The target was a GxxExxY protein from a Planctomycetota bacterium.

Target sequence: MRDAFDVGIRIHRELGPGLYESVYEAVFCHEMNKLGYRLERQREVSIEWDGLKFEKAFRLDLLIDDCVIIEFKAVSEMHKLFARQILTYLKLTQKRLGAVMNFGMELFKDGFERVANGMPR

Starting minibinder: MSEEDREKLEEQLLKAEVEFLESLLEFRESQSREDVTEEDREVLKSRVEKAYEAMEAAEEKVQ

A model of the two together, with the target as the first chain:
């Protein structure tokens, strides 16, 4: 998570806000790959439970090392539903940690929000 | 479509997705609860399906 924040703040400093989300995502993934992280982009999640079947229930923007979910945004204000969205992803995939990474704020730190799923082991 | 209109549609999609995902979690959790009847579970299942359809409709508008 610290490396993700450090990469994010550097990208935000160098590019500034106002670009499409996909630009920030691509640069972020390039930099994280250079650091040796394993990345899975745009992972579709299927759900099949007791007669419910959704082959494309939702899609993760980025999964790092099969452990950390990152959801990218490029908007001028944080939305209260961003953290709720990631929390549901964490619970449905049984992952512990994620973050909203919004490059659209004036300060990167105001667009970075860690989200934890406190599941017992 | 304008940037403002797209932003409104994207917010509507976000809300619909969260409602779908939370209903899905509620349905999953109901399967392990003894105080939830089969009839209650069928209601939860119907809500999941309806929320999914609403999310798909919102997603179509954003494309």
């Amino acid at each position: 998570m610290r490396d993700a924040f450090d990469v994010g703040i550097r990208i935000h400093r160098e590019l500034g806000p106002g670009l499409y989300e996909s630009v920030y995502e691509a640069v972020f993934c390039h930099e994280m790959n250079k650091l040796g992280y394993r990345l899975e982009r745009q992972r579709e999640v299927s759900i099949e439970w007791d007669g419910l079947k959704f082959e494309k229930a939702f899609r993760l923007d980025l999964l790092i090392d099969d452990c950390v979910i990152i959801e990218f945004k490029a908007v001028s204000e944080m939305h209260k539903l961003f953290a709720r969205q990631i929390l549901t992803y964490l619970k449905l995939t049984q992952k512990r940690l994620g973050a909203v990474m919004n490059f659209g704020m004036e300060l990167f730190k105001d667009g970075f929000e860690r989200v934890a799923n406190g599941m017992p082991r | 479509m304008s940037e403002e209109d797209r932003e409104k549609l994207e917010e509507q999609l976000l809300k619909a997705e969260v409602e779908f995902l939370e209903s899905l979690l509620e349905f999953r959790e109901s399967q392990s609860r003894e105080d939830v009847t089969e009839e209650d579970r069928e209601v939860l299942k119907s809500r999941v399906e309806k929320a999914y359809e609403a999310m798909e409709a919102a997603e179509e508008k954003v494309q």

All structures and binding effects here came from computation, not measurement.

## Mutant 1

The mutant combining Leu25 to His, Phe27 to Val, Arg28 to Tyr and Gln31 to Tyr was predicted to bind less avidly than the starting binder. His25 lost the target's Thr88, Val27 left Leu52 for Trp49, and Tyr28 gave up Lys91 and Leu92. New hydrogen bonds, from Tyr28 to the target's Gln94 and Tyr31 to its Asp50, apparently could not offset the lost packing.

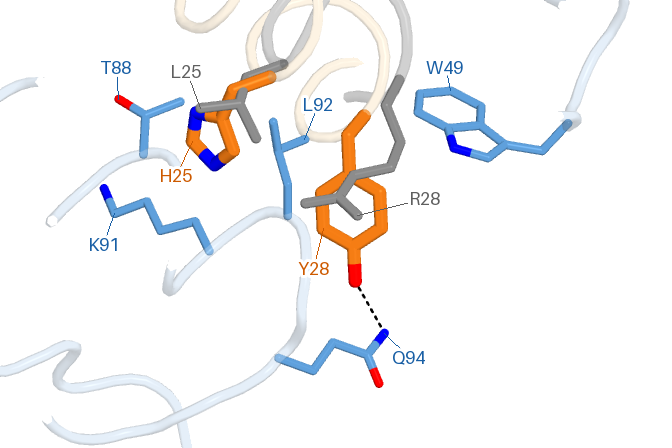
Leu25 to His and Arg28 to Tyr near target Trp49, Thr88, Lys91, Leu92 and Gln94, with old side chains gray, new ones orange and target residues blue. Here and below, any dashes link polar atoms that lie close in one sampled model; some don't hold up in repeat predictions, and the text doesn't count them.

## Mutant 2

In the model, changing Glu34 to Pro, Arg41 to Lys, Glu49 to Lys and Tyr52 to Phe left the interface about as strong. Binder positions 34 and 41 had little contact to lose. On the second helix, Lys49 still lay against the target's Leu52 and Phe52 against its Phe54, suggesting that neither the original charge nor the hydroxyl was essential.

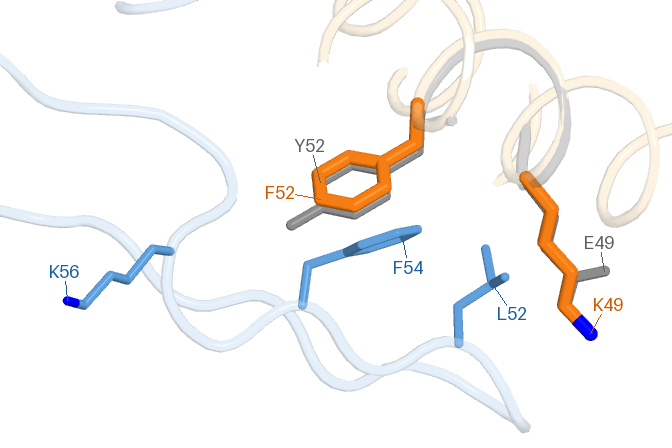
Tyr52 to Phe and Glu49 to Lys beside target Leu52, Phe54 and Lys56.

## Mutant 3

Predicted affinity after Leu21 to Lys, Phe27 to Arg, Arg28 to Lys and Lys45 to Glu turned out far lower. No reliable bound arrangement emerged. Leu21, on the binder's first helix, had nestled among the target's Phe58, Thr88, Tyr89 and Leu92. Burying a charge there was probably costly, though the other changes could have contributed.

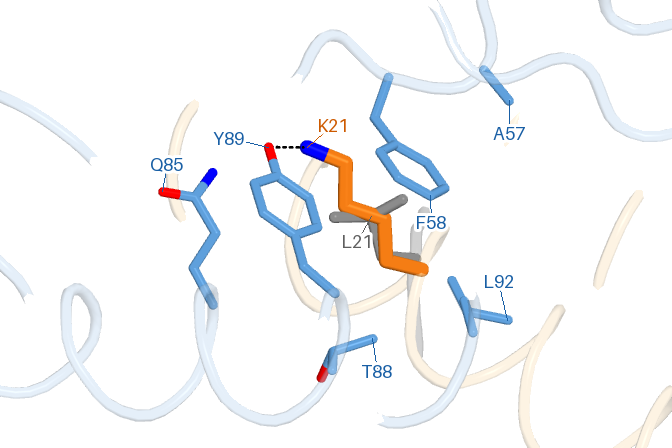
Leu21 to Lys among target Phe58, Thr88, Tyr89 and Leu92.

## Mutant 4

With Phe20 changed to Leu, the binder was expected to bind much less strongly. The ring had rested on Phe54 and Ala57 in the target's strand region, whereas leucine only grazed Ala57. Hydrophobicity alone seemed insufficient without the ring's reach and flat face.

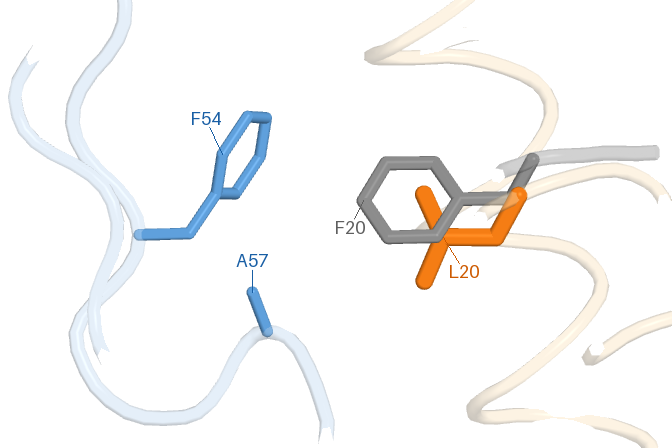
Phe20 to Leu beside target Phe54 and Ala57.

## Mutant 5

For predicted binding, Arg28 to Trp was inconsequential. Tryptophan kept contact with the target's Trp49 but lost Leu92 and the hydrogen bond to the Lys91 backbone, so these looked dispensable. The starting binder remained the current lead.

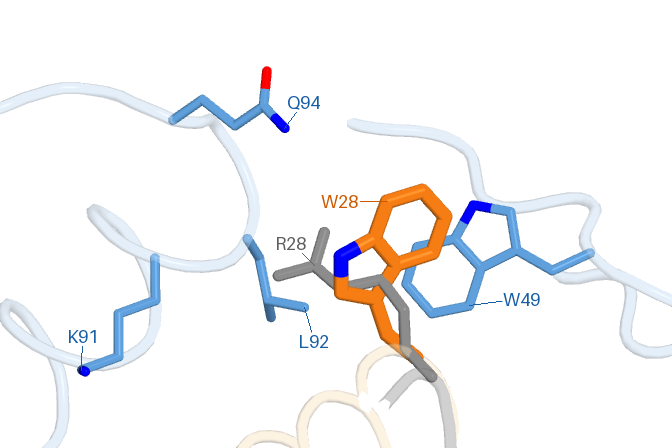
Arg28 to Trp near target Trp49, Lys91 and Leu92.

## Mutant 6

Engineering in Glu11 to Pro made the binder a far looser predicted partner. Glutamate had touched and hydrogen-bonded to His79 in a target loop. Proline made no lasting contact, and the binder's Leu14 also lost His79. Lacking a backbone amide hydrogen, proline may also have distorted the first helix.

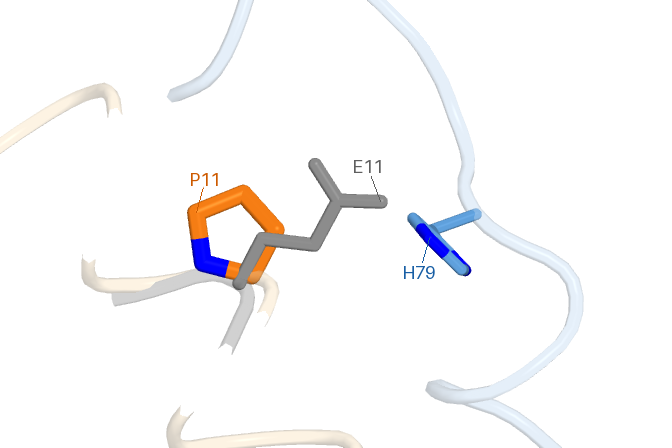
Glu11 to Pro beside target His79.

## Mutant 7

The mutant carrying Val18 to Asp, Leu24 to Phe, Arg28 to Glu and Lys45 to Tyr was expected to bind far less avidly than the current lead. It could not be placed reliably on the target. Val18 had sat against the target's Leu81, Arg84 and Gln85, where aspartate might be hard to shield from water, but no single change could be blamed.

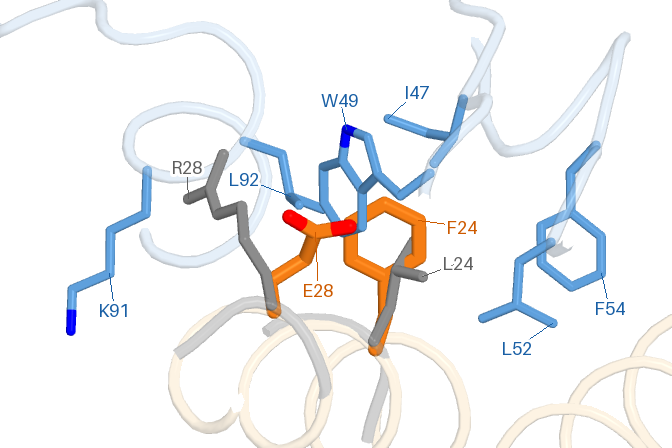
Leu24 to Phe and Arg28 to Glu, overlaid on the earlier design's pose, near target Ile47, Trp49, Lys91 and Leu92.

## Mutant 8

The model said that Glu11 to Val, Leu14 to Val, Phe27 to Tyr and Ser46 to Gln together strengthened the interface. Val11 rested on the target's His79 without a hydrogen bond, so losing that bond probably did not alone explain the proline result. Val14 let go of His79 but kept the target's Leu81, Phe82 and Gln85. Tyr27 hydrogen-bonded to the target's Asp50, while Gln46 made no steady contact. The binder's Glu7 newly engaged target Val75 and Ser76. Credit could not be divided, and all four changes entered the current lead.

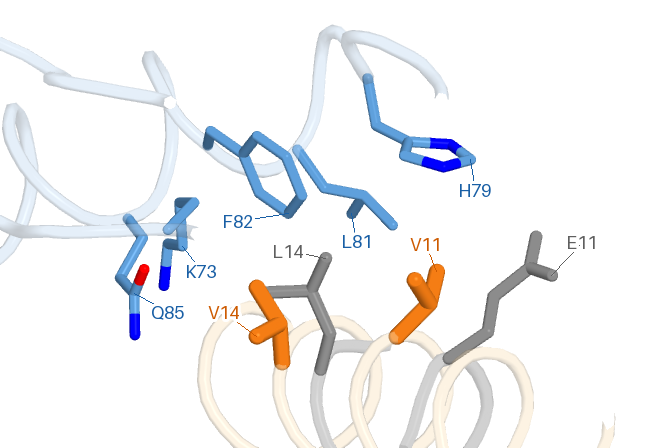
Leu14 to Val and Glu11 to Val near target His79, Leu81, Phe82 and Gln85.

## Mutant 9

Computed affinity following Glu10 to Val was essentially unchanged. Neither side chain made lasting contact with the target, so the added hydrophobic surface had no evident partner. The change was not kept.

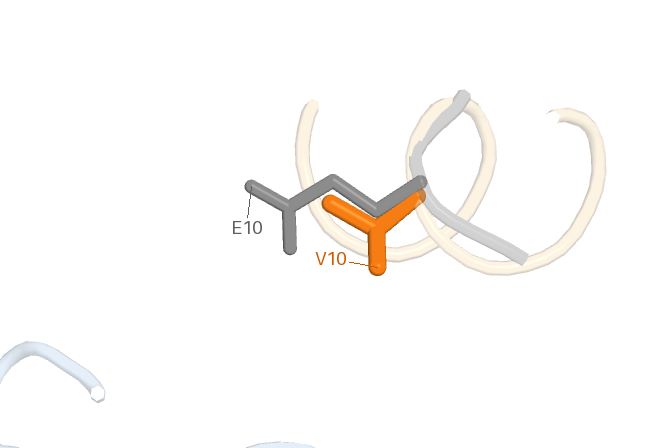
Glu10 to Val, with no target residue near enough to draw.

## Mutant 10

Edited by Phe20 to Ile, the binder was predicted to bind much less strongly. Isoleucine held neither Phe54 nor Ala57 of the target, and the binder's Tyr27 and Lys45 slipped off target Leu52. As with leucine, an aliphatic side chain seemed unable to replace the ring.

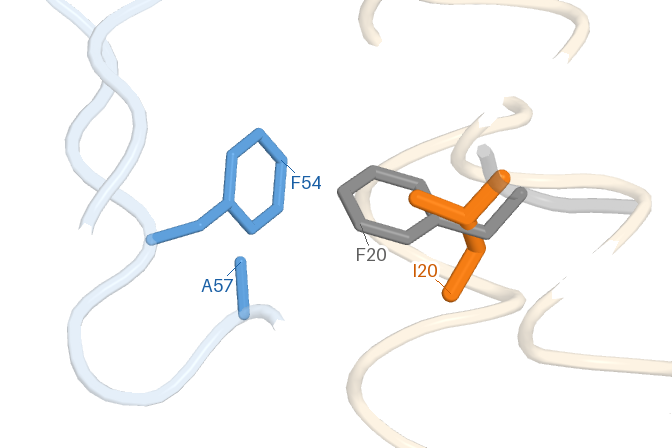
Phe20 to Ile beside target Phe54 and Ala57.

## Mutant 11

For modelled binding, Leu24 to Phe was beneficial. In the current lead, leucine had reached only the target's Ile47. Phenylalanine also reached Glu48, Trp49, Leu52, Phe54 and Leu92, apparently filling a hydrophobic hollow between the target's strands and helix. The change was carried forward. Its presence in mutant 7, on an earlier background, showed how a group can mask a useful change.

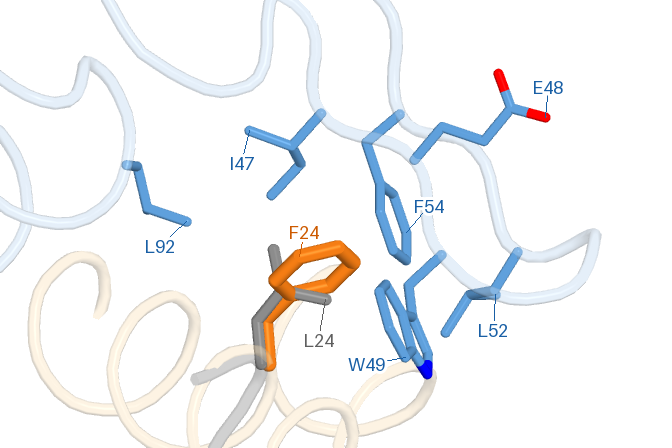
Leu24 to Phe among target Ile47, Glu48, Trp49, Leu52, Phe54 and Leu92.

## Mutant 12

With Glu17 to Gln, Val18 to Met, Leu21 to Ile and Arg28 to Trp, the target was predicted to find the binder a far looser partner. No dependable complex emerged. Trp28 had been tolerated earlier, which cast suspicion on the other changes. All lay against the target's helix, where Glu17 had hydrogen-bonded to Gln85 and Tyr89, and where even modest changes of shape or charge might spoil a close fit.

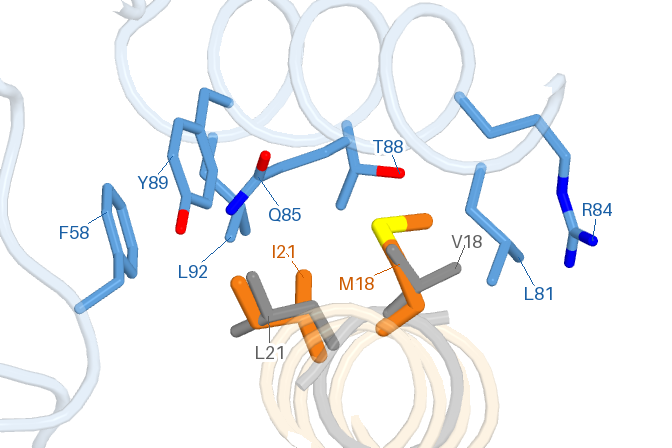
Leu21 to Ile and Val18 to Met near target Phe58, Leu81, Arg84, Gln85, Thr88 and Tyr89.

## Mutant 13

The Glu3 to Arg mutant was expected to bind much as the current lead did. Glutamate had made no steady contact, while arginine touched the target's Gly18 and hydrogen-bonded to its backbone. Such an exposed bond, competing with water, may have been worth little. The change was set aside.

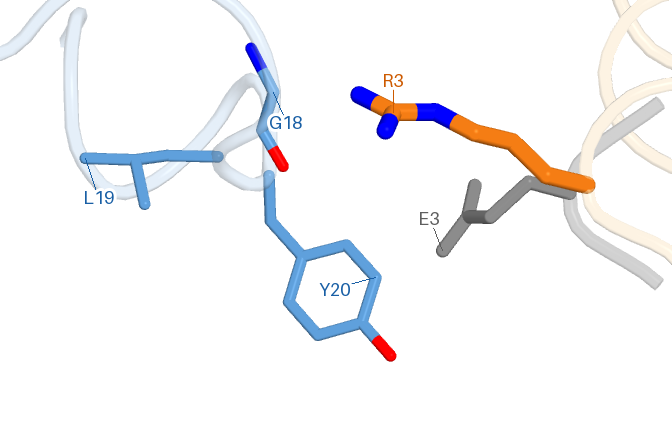
Glu3 to Arg near target Gly18, Leu19 and Tyr20.

## Mutant 14

According to the model, Glu22 to Tyr, Phe24 to Tyr, Leu25 to Asp and Tyr52 to Phe greatly weakened the interface. Tyr22 forfeited the salt bridge to the target's Arg84, and Asp25 abandoned its Thr88, Lys91 and Leu92. Tyr24 stayed in the hollow, adding hydrogen bonds to the target backbone, and Phe52 still met target Phe54. The losses along the target's helix were thus the likelier cause.

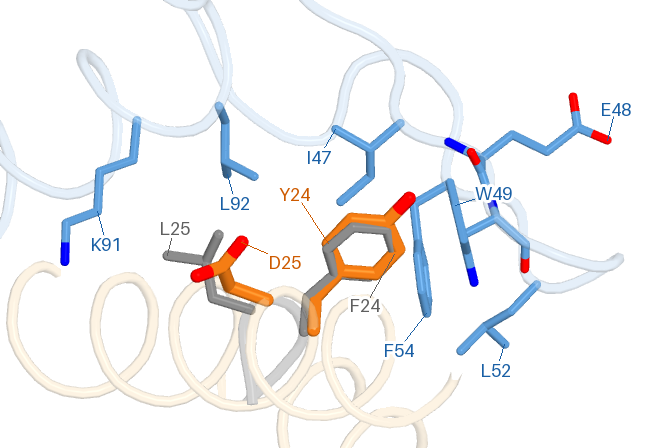
Phe24 to Tyr and Leu25 to Asp near target Ile47, Glu48, Trp49, Phe54, Lys91 and Leu92.

## Mutant 15

Predicted affinity following Glu10 to Val, Lys15 to Gly, Gln31 to Leu and Lys45 to Ala came out lower. Val10 had been harmless alone, and Leu31 kept contact with the target's Trp49. The lysines, however, had laid their hydrocarbon stems on target Leu81 and Leu52, which Gly15 and Ala45 scarcely reached. Glycine might also have destabilized the helix.

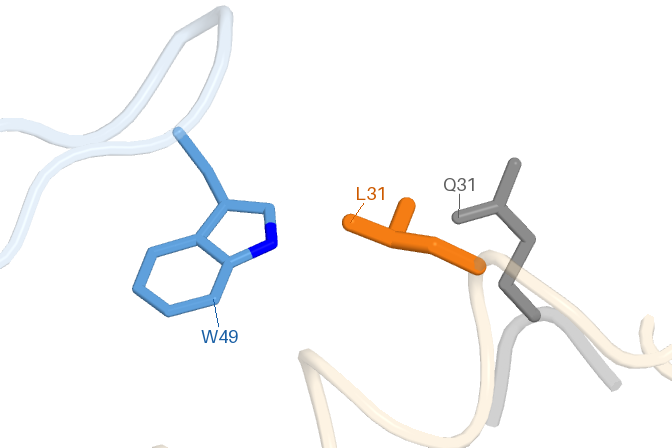
Gln31 to Leu beside target Trp49.

## Mutant 16

Given Val48 to Ala, the binder was predicted to bind less strongly. Valine had pressed on the target's Leu52 and Phe54 from the second helix, while alanine touched Trp49 instead. The binder's Phe20 and Phe24 both lost target Phe54, suggesting that valine supported the whole aromatic cluster. A new salt bridge from binder Lys45 to target Asp50 did not make up the difference.

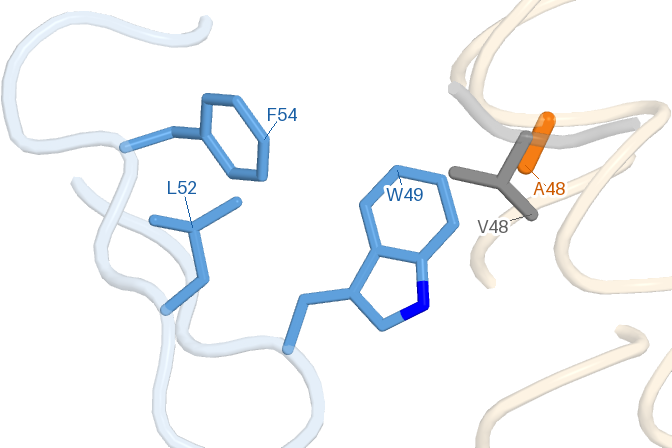
Val48 to Ala near target Trp49, Leu52 and Phe54.

## Mutant 17

For computed binding, Val14 to Ile made little difference. Isoleucine kept the target's Phe82 and Gln85 but lost Leu81. The site seemed to accept either branched hydrophobic residue, and valine stayed.

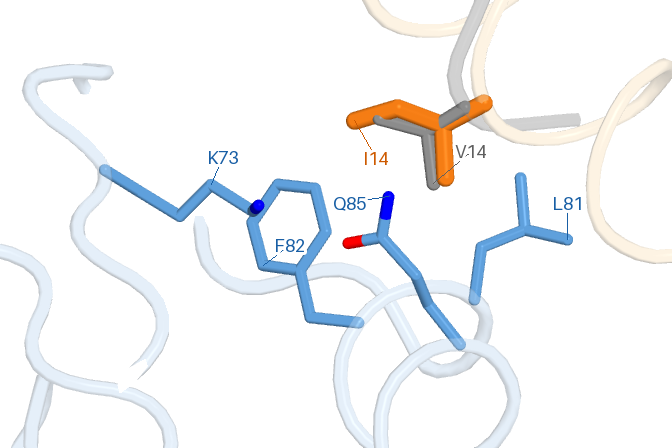
Val14 to Ile near target Leu81, Phe82 and Gln85.

## Mutant 18

Engineering in Gln31 to Glu left the binder an essentially unchanged partner in the prediction. Glutamate still lay against the target's Trp49 and added a hydrogen bond to it, perhaps too exposed to matter. The change was not kept.

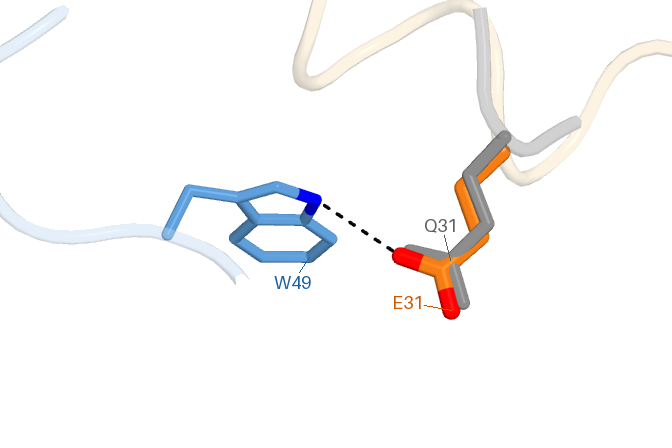
Gln31 to Glu beside target Trp49.

## The final design

The best design was mutant 11, predicted to bind far better than the start. It carried Glu11 to Val, Leu14 to Val, Leu24 to Phe, Phe27 to Tyr and Ser46 to Gln.

Final sequence: MSEEDREKLEVQLVKAEVEFLESFLEYRESQSREDVTEEDREVLKQRVEKAYEAMEAAEEKVQ

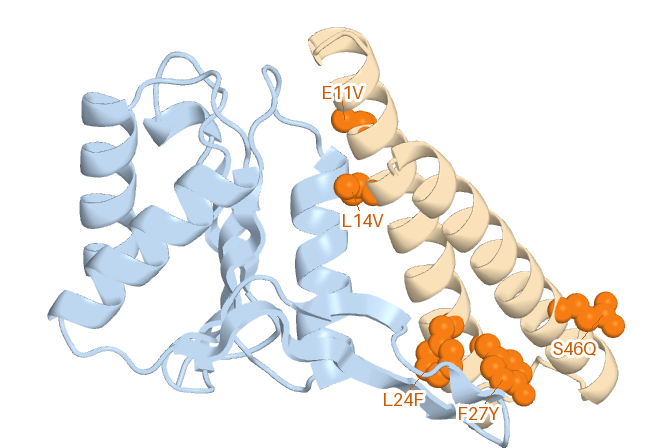
The final complex, with the target pale blue, the binder pale orange and side chains differing from the start as orange spheres.

The predictions favored an aromatic cluster against the target's Ile47, Trp49, Leu52 and Phe54. Its best-supported members were the binder's Phe20 and Phe24, backed by Val48. Against the target's helix, they favored keeping the binder's hydrophobic Val18, Leu21 and Leu25, with Glu17 bonding to target Gln85 and Tyr89 and Glu22 pairing with target Arg84, although these were changed only in groups. Binder position 14 accepted valine or isoleucine, and positions 3, 10, 28 and 31 tolerated substitution, with added peripheral hydrogen bonds bringing no clear gain.

The predictions argued against aliphatic replacements for Phe20, shrinking Val48 and placing proline at position 11. Less directly, they disfavored charges at binder positions 18, 21 and 25, and trimming away the side chains of Lys15 and Lys45.